User: My target is a bacterial polysaccharide biosynthesis/export family protein: MTDLIRVSVWRNPELSVEVPVRSDGMVSVPLIDDVYAAGLTPPELKEVVTRELSEFVTAPDVTIIVLQMNSRFISVIGEVRRENRISLTQDLRVLEAIALAGGFTTFADKGDVRVVRRQSDGSETTYEFDYNAYVRGRAAGTNMVLQPGDTIIVPE

The starting design is a 76-residue minibinder: SNEDFVEEILDEFFEIMDEFMDTGDDEKFEQDYEELMQKLEQYNESHDDLSEEERQQFQEMYAALEHLAYEFFRRR

Predicted starting complex, target first:
């Protein structure tokens, strides 16, 4: 699973590419081969690519666009049909993640679903999703938006 | 009841997703999903007297199902 970016070079379409950030952190750009992109912001990568392309193109005008953030994951474990790591290409909510895991098993405690989220200080916060209440229209807000690294636990 | 219908729709959706994960059949998934969404739209059209909370629930469920179908279908 990889992030996808566009490297656009103004008025040089032969140099403009859509490429993945590879598992080694590199992106392949015409004329300059591999450029280390992992950990760089788009402006930082723009500066690197611009500098390296300057040896081949006069005054290159480079734009970096993040097309897809495939490196983001959440996990669904416990009493679901398909325990899974799910990439967050767009916002997902708890119920959507459960559906992507094939739904509950017959042993699932659907009223006690938990979302475990690691905080910036290293602590963990647990949020509850009550499917039984959700079905009855009483718990809409508990179908919260997931963040990278969240773990959904469906207990027995 | 309204609660029974919502549960029915979600159960059907879980089954559609489970089958798709077993078979990888994009055309079957799209067909089943469209039938499910038609049921939801028909129910919503025939029940003008839903409470505000019930309508919000339907809108959230509809948005969630549409979002998932879009992600799965577009990824394939």
């Amino acid at each position: 699973m990889t992030d996808l970016i566009r490297v656009s070079v103004w008025r040089n379409p032969e140099l403009s590419v859509e490429v993945p950030v590879r598992s080694d952190g590199m992106v392949s750009v015409p004329l300059i081969d591999d450029v280390y992109a992992a950990g760089l912001t788009p402006p930082e990568l723009k500066e690197v690519v611009t500098r390296e392309l300057s040896e081949f193109v006069t005054a290159p005008d480079v734009t970096i666009i993040v097309l897809q953030m495939n490196s983001r994951f959440i996990s669904v474990i416990g009493e679901v049909r398909r325990e899974n790591r799910i990439s967050l290409t767009q916002d997902l909510r708890v119920l959507e993640a459960i559906a992507l895991a094939g739904g509950f098993t017959t042993f699932a405690d659907k009223g006690d679903v938990r979302v475990v989220r690691r905080q910036s200080d290293g602590s963990e916060t647990t949020y509850e999703f009550d499917y039984n209440a959700y079905v009855r229209g009483r718990a809409a807000g508990t179908n919260m938006v997931l963040q990278p690294g969240d773990t959904i636990i469906v207990p027995e | 009841s309204n609660e029974d219908f919502v549960e029915e729709i979600l159960d059907e959706f879980f089954e559609i997703m489970d089958e798709f994960m077993d078979t990888g059949d994009d055309e079957k998934f799209e067909q089943d999903y469209e039938e499910l969404m038609q049921k939801l739209e028909q129910y919503n059209e025939s029940h003008d007297d839903l409470s505000e909370e019930e309508r919000q629930q339907f809108q959230e469920m509809y948005a969630a199902l549409e979002h998932l179908a879009y992600e799965f279908f577009r990824r394939r």

How does it sit on the target?

Model: All structures and binding outcomes here are computed predictions, not measurements. On binder helix 1, F14 nestles among target L95, A99, G103, F104 and Y131, while D18 and D22 form salt bridges with target R82. On helix 3, Q57 hydrogen-bonds to the backbone of target V135, and H67 and L68 meet target E96.

User: Sort the binder swap E60I into a bin: stronger, weaker or no change.

Model: Weaker, as predicted. Binder E60 only grazes target Y134 and A140, yet with isoleucine the design cannot be placed reliably. Those light contacts don't explain the loss.

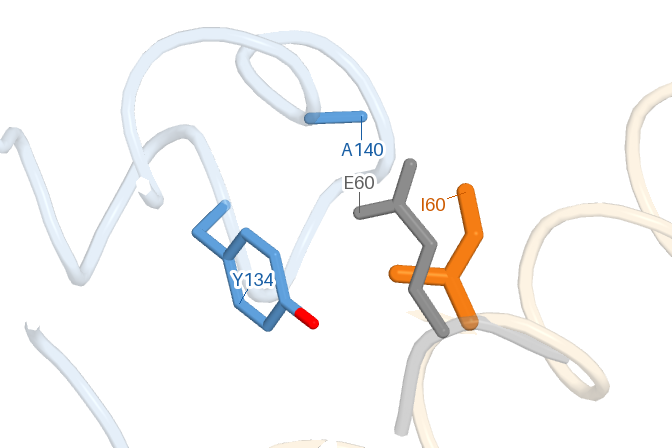
E60I overlaid on the earlier pose, with the old side chain gray, the new one orange, and target Y134 and A140 blue. In every panel, a dashed line is a polar contact in that particular model; the text goes by what most predictions agree on, which may be fewer bonds.

User: Does F14M/H67R give better affinity than the start?

Model: No, predicted affinity is about equal, so the start stays. Binder M14 loses the ring's contacts with target L95 and Y131, while R67 gains a salt bridge to target E96 but nears positive R93. The effects may cancel.

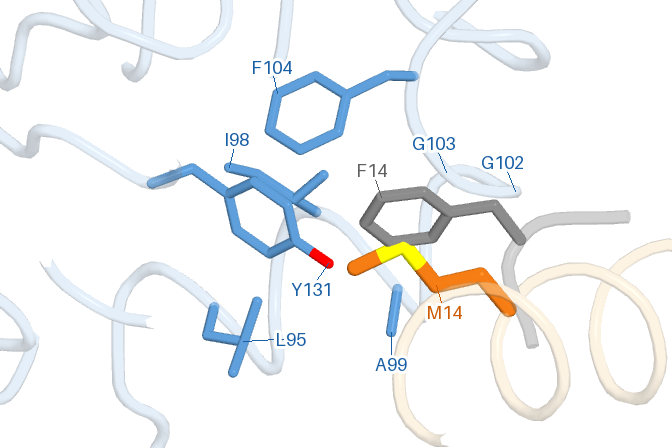
F14M among target L95, A99, F104 and Y131.

User: I'm deciding whether to order E3R. Does it bind better or worse?

Model: Worse; predicted binding drops. Binder E3 rests against target R136, and the variant has no dependable pose. Two arginines there may repel each other.

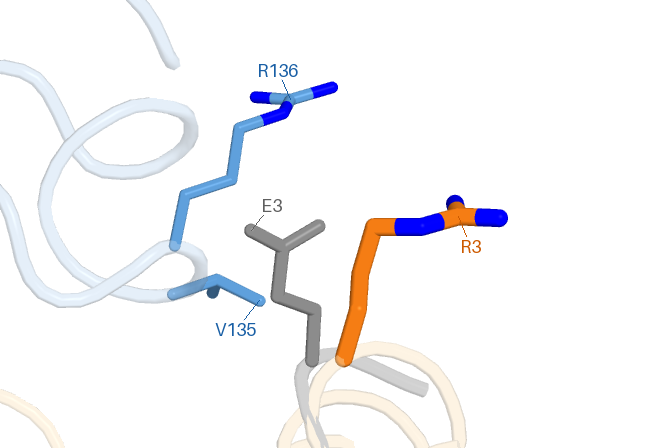
E3R overlaid on the earlier pose, beside target V135 and R136.

User: What is the expected outcome of F14V/D22Y?

Model: Probably diminished binding, with no trustworthy pose. Valine is likely too short for binder F14's hydrophobic patch, and tyrosine lacks the charge that paired D22 with target R82. Either could be responsible.

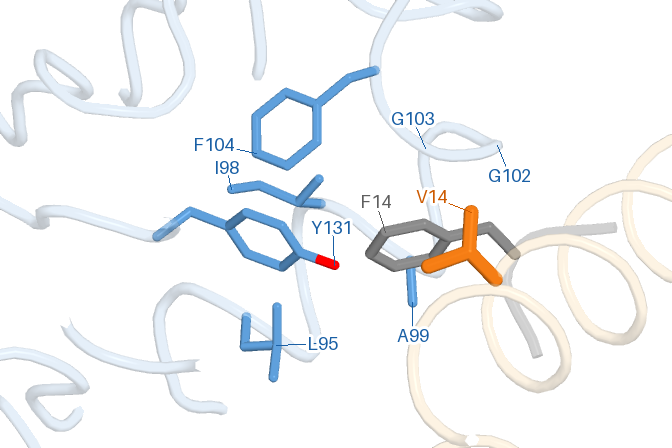
F14V overlaid on the earlier pose, among target L95, A99, F104 and Y131.

User: Is H67R/L68V predicted to be an improvement?

Model: Yes, and both swaps carry forward. Binder R67 trades histidine's hydrogen bond with target E96 for a salt bridge and adds a backbone hydrogen bond with target Q90. Binder V68 touches target A99 and L100 as well as E96, suggesting that a compact side chain seats better. Neither swap is tested alone.

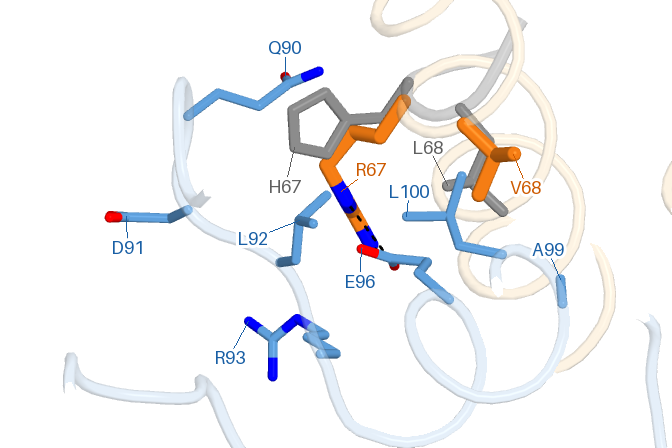
H67R/L68V beside target Q90, R93, E96, A99 and L100.

User: Where does L10I/V68I fall: stronger, weaker or no change?

Model: Predicted weaker than the best design so far. Binder position 10 exchanges target Y134 for L95, while I68 keeps valine's partners. Binder F14 loses its packing against target Y131, and R67 against target Q90, so the new shapes may disturb their neighbors.

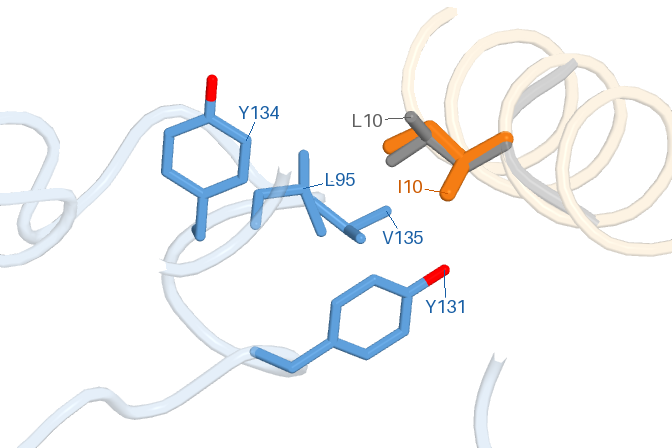
L10I near target L95, Y131, Y134 and V135.

User: Does A64M raise affinity?

Model: No, modelled affinity is about equal, so alanine stays. Binder A64 touches target E96, and methionine also reaches target L95, without evident benefit.

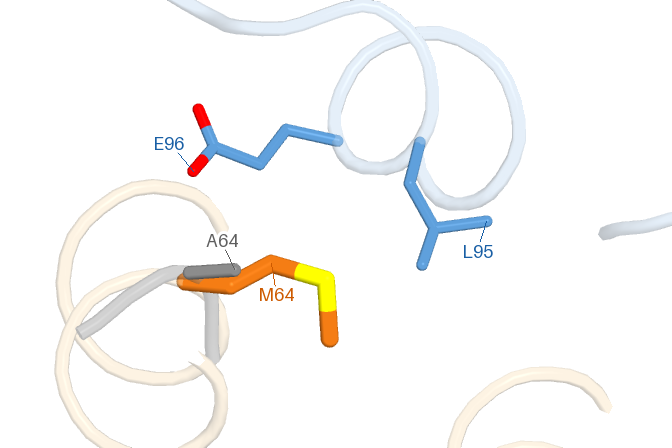
A64M beside target L95 and E96.

User: If I order M17V, should I expect better or worse binding?

Model: Better; predicted binding improves, making this the best design so far. Binder M17 lies against target A99 and L100, which valine only brushes, and binder M21 loses target A101. The contacts don't explain the gain, though less crowding is one possibility.

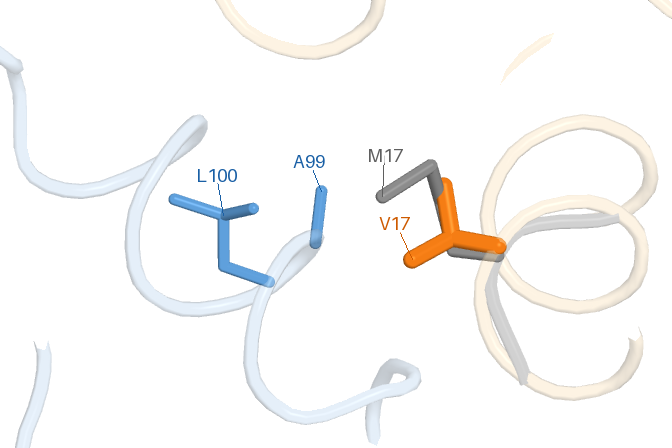
M17V beside target A99 and L100, with the old binder overlaid on the new pose.

User: What is expected from E7D?

Model: Probably unchanged binding, so E7 stays. Binder E7 skims target K110, Y131 and V135, whereas aspartate hydrogen-bonds to Y131. That bond may only repay the cost of displacing water.

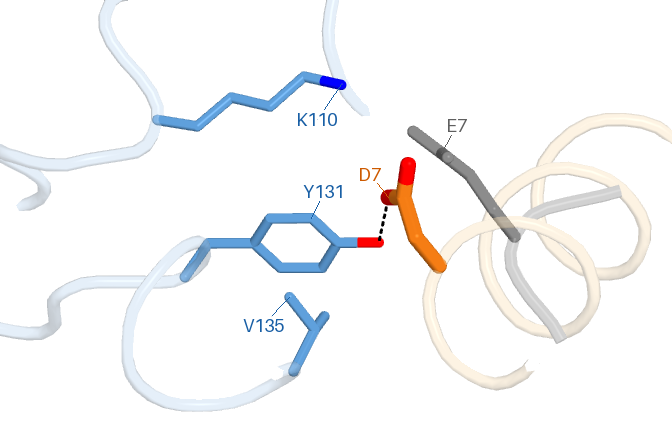
E7D near target K110, Y131 and V135.

User: Does V6I/R67W improve on the best design so far?

Model: No, it is a large predicted step backward. Binder I6 still touches target V135. W67 lies against target Q90, L92 and L100, giving up the E96 salt bridge and Q90 hydrogen bond. The pose shifts and, despite some new bonds, binder Q57 and E71 lose hydrogen bonds to target V135 and T89. Tryptophan's bulk is the likelier cause.

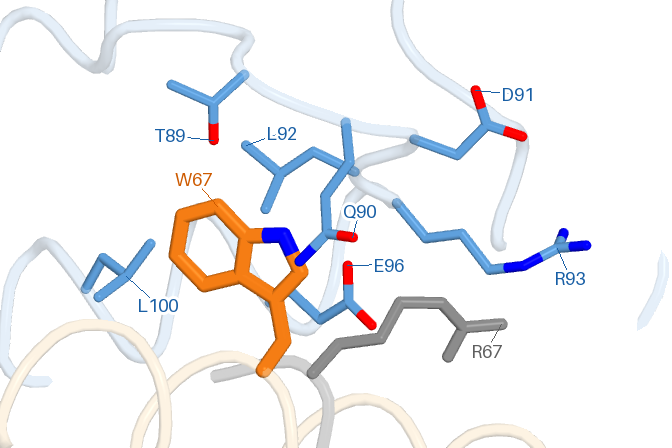
R67W among target Q90, L92, E96 and L100.

User: Classify A64H/E66L as stronger, weaker or unchanged.

Model: Far weaker in the prediction. Binder H64 keeps alanine's contact with target E96, meets target R93 and hydrogen-bonds to target Y134 and N143. Binder position 66 has no lasting contact either way. Burying a polar ring or exposing leucine might be costly, but the contacts leave this unexplained.

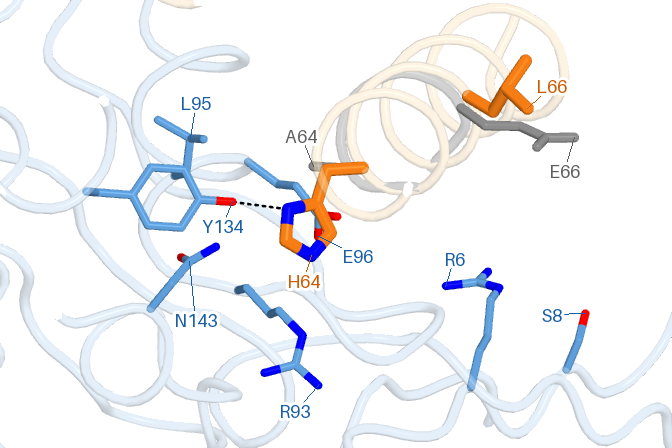
A64H/E66L with target R93, E96, Y134 and N143.

User: Does F14T/Q57S give better affinity?

Model: No, predicted affinity is much poorer, and no reliable pose emerges. Small, polar threonine probably cannot cover binder F14's hydrophobic patch, and serine may fall short of the target Y134 and V135 backbone that Q57 reaches.

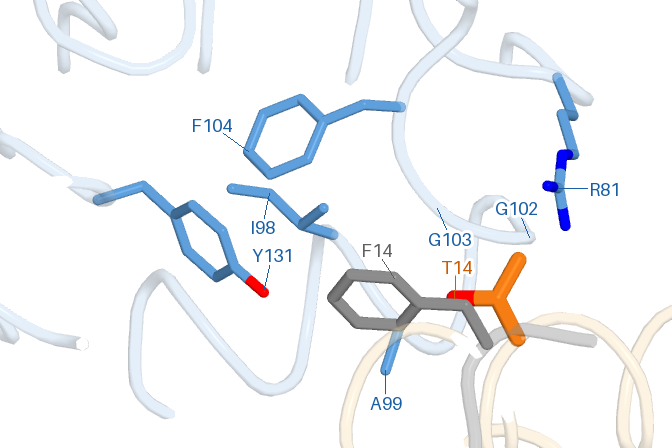
F14T overlaid on the earlier pose, among target A99, G103, F104 and Y131.

User: I'm considering ordering Q57W/R67D. Better or worse?

Model: Worse; computed binding drops sharply. Binder W57 keeps the bond to target Y134's backbone and loses the one to V135, while spreading along that stretch to G137. Binder D67 replaces the salt bridge to target E96 with a like charge. Repulsion is plausible, though tryptophan may contribute.

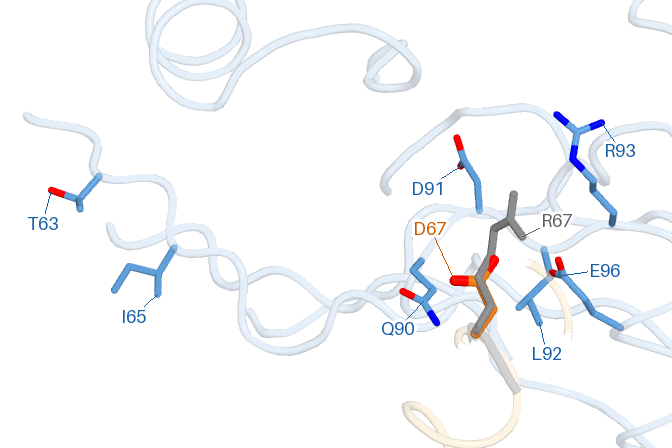
R67D near target Q90, R93 and E96.

User: What outcome is expected for Y62F/R67A?

Model: Probably unchanged binding, so neither swap is kept. Binder position 62 makes no consistent contact before or after. A67 loses the salt bridge but still touches target E96 and keeps the backbone hydrogen bond with target Q90. The pose shifts, and binder L10 and V17 gain packing. The salt bridge therefore seems dispensable here.

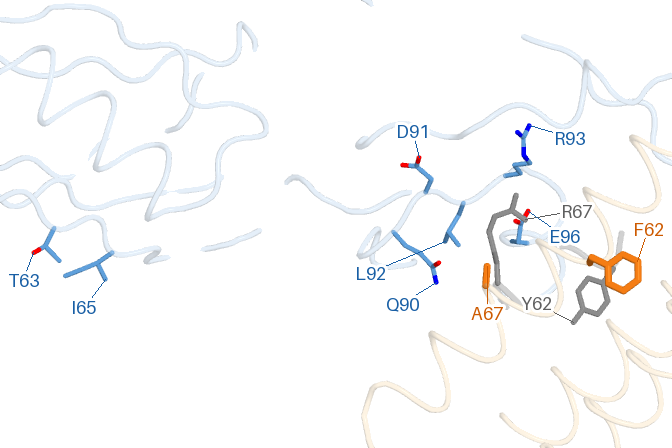
Y62F/R67A with target Q90, R93 and E96.

User: Is A64M an improvement now that the binder carries V17?

Model: No, it is a predicted step backward. Methionine again adds target L95 to alanine's contact with target E96, so its contacts don't explain the difference. Perhaps M17V changes how much bulk fits here.

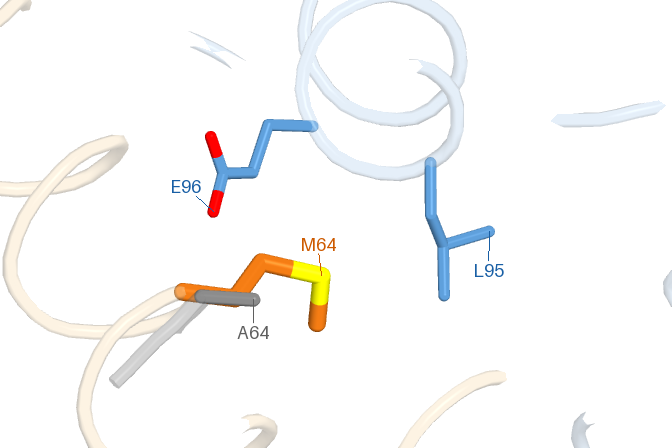
A64M next to target L95 and E96.

User: Which bin takes E53A/Q57H: stronger, weaker or no change?

Model: Stronger, by prediction, and both swaps are kept. Binder position 53 has no stable target contact in either form. H57 loses glutamine's bond to target V135, but keeps the Y134 backbone bond and G137 contact and now rests against Y134. Binder E7 and L10 gain packing with target V135 and Y134. The ring may fit more snugly, or alanine may steady the helix.

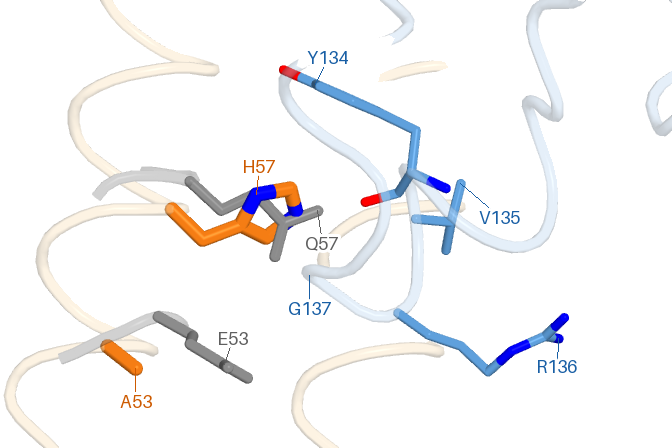
E53A/Q57H with target Y134, V135, R136 and G137.

User: Which design is best overall?

Model: M17V/E53A/Q57H/H67R/L68V has a confidently modelled interface and is predicted to bind far better than the start: SNEDFVEEILDEFFEIVDEFMDTGDDEKFEQDYEELMQKLEQYNESHDDLSEAERQHFQEMYAALERVAYEFFRRR

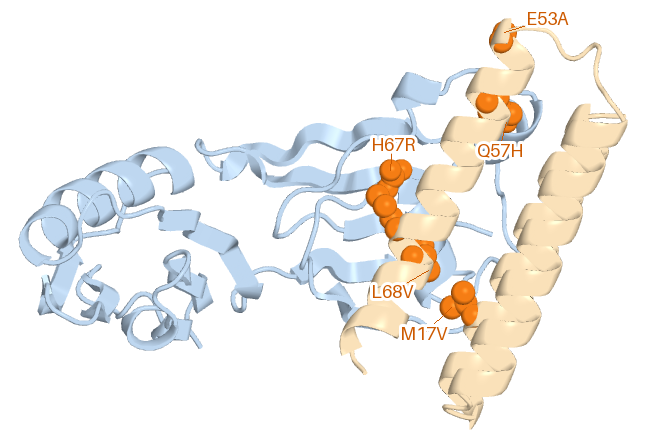
The whole final complex, with the target pale blue, the binder pale orange and side chains that differ from the start as orange spheres.

User: What does this target want from a binder?

Model: On helix 1, the predictions favor an aromatic F14 against target A99, G103, F104 and Y131, with L10 beside target Y131 and Y134, although neither is swapped alone. Acidic binder D18 and D22 pair with target R82, and compact valines at binder 17 and 68 appear to suit the surface around target A99 and L100.

On helix 3, they favor a medium-sized hydrogen-bond donor at 57 that reaches target Y134's backbone, and a small alanine at 64. Binder 67, beside target E96, accommodates arginine or alanine, while designs with tryptophan or aspartate there fare much worse.

They argue against arginine at binder 3, isoleucine at 60, small side chains at 14 and added bulk at 64. Fit and compatible charge seem to matter more to predicted binding than extra contacts do.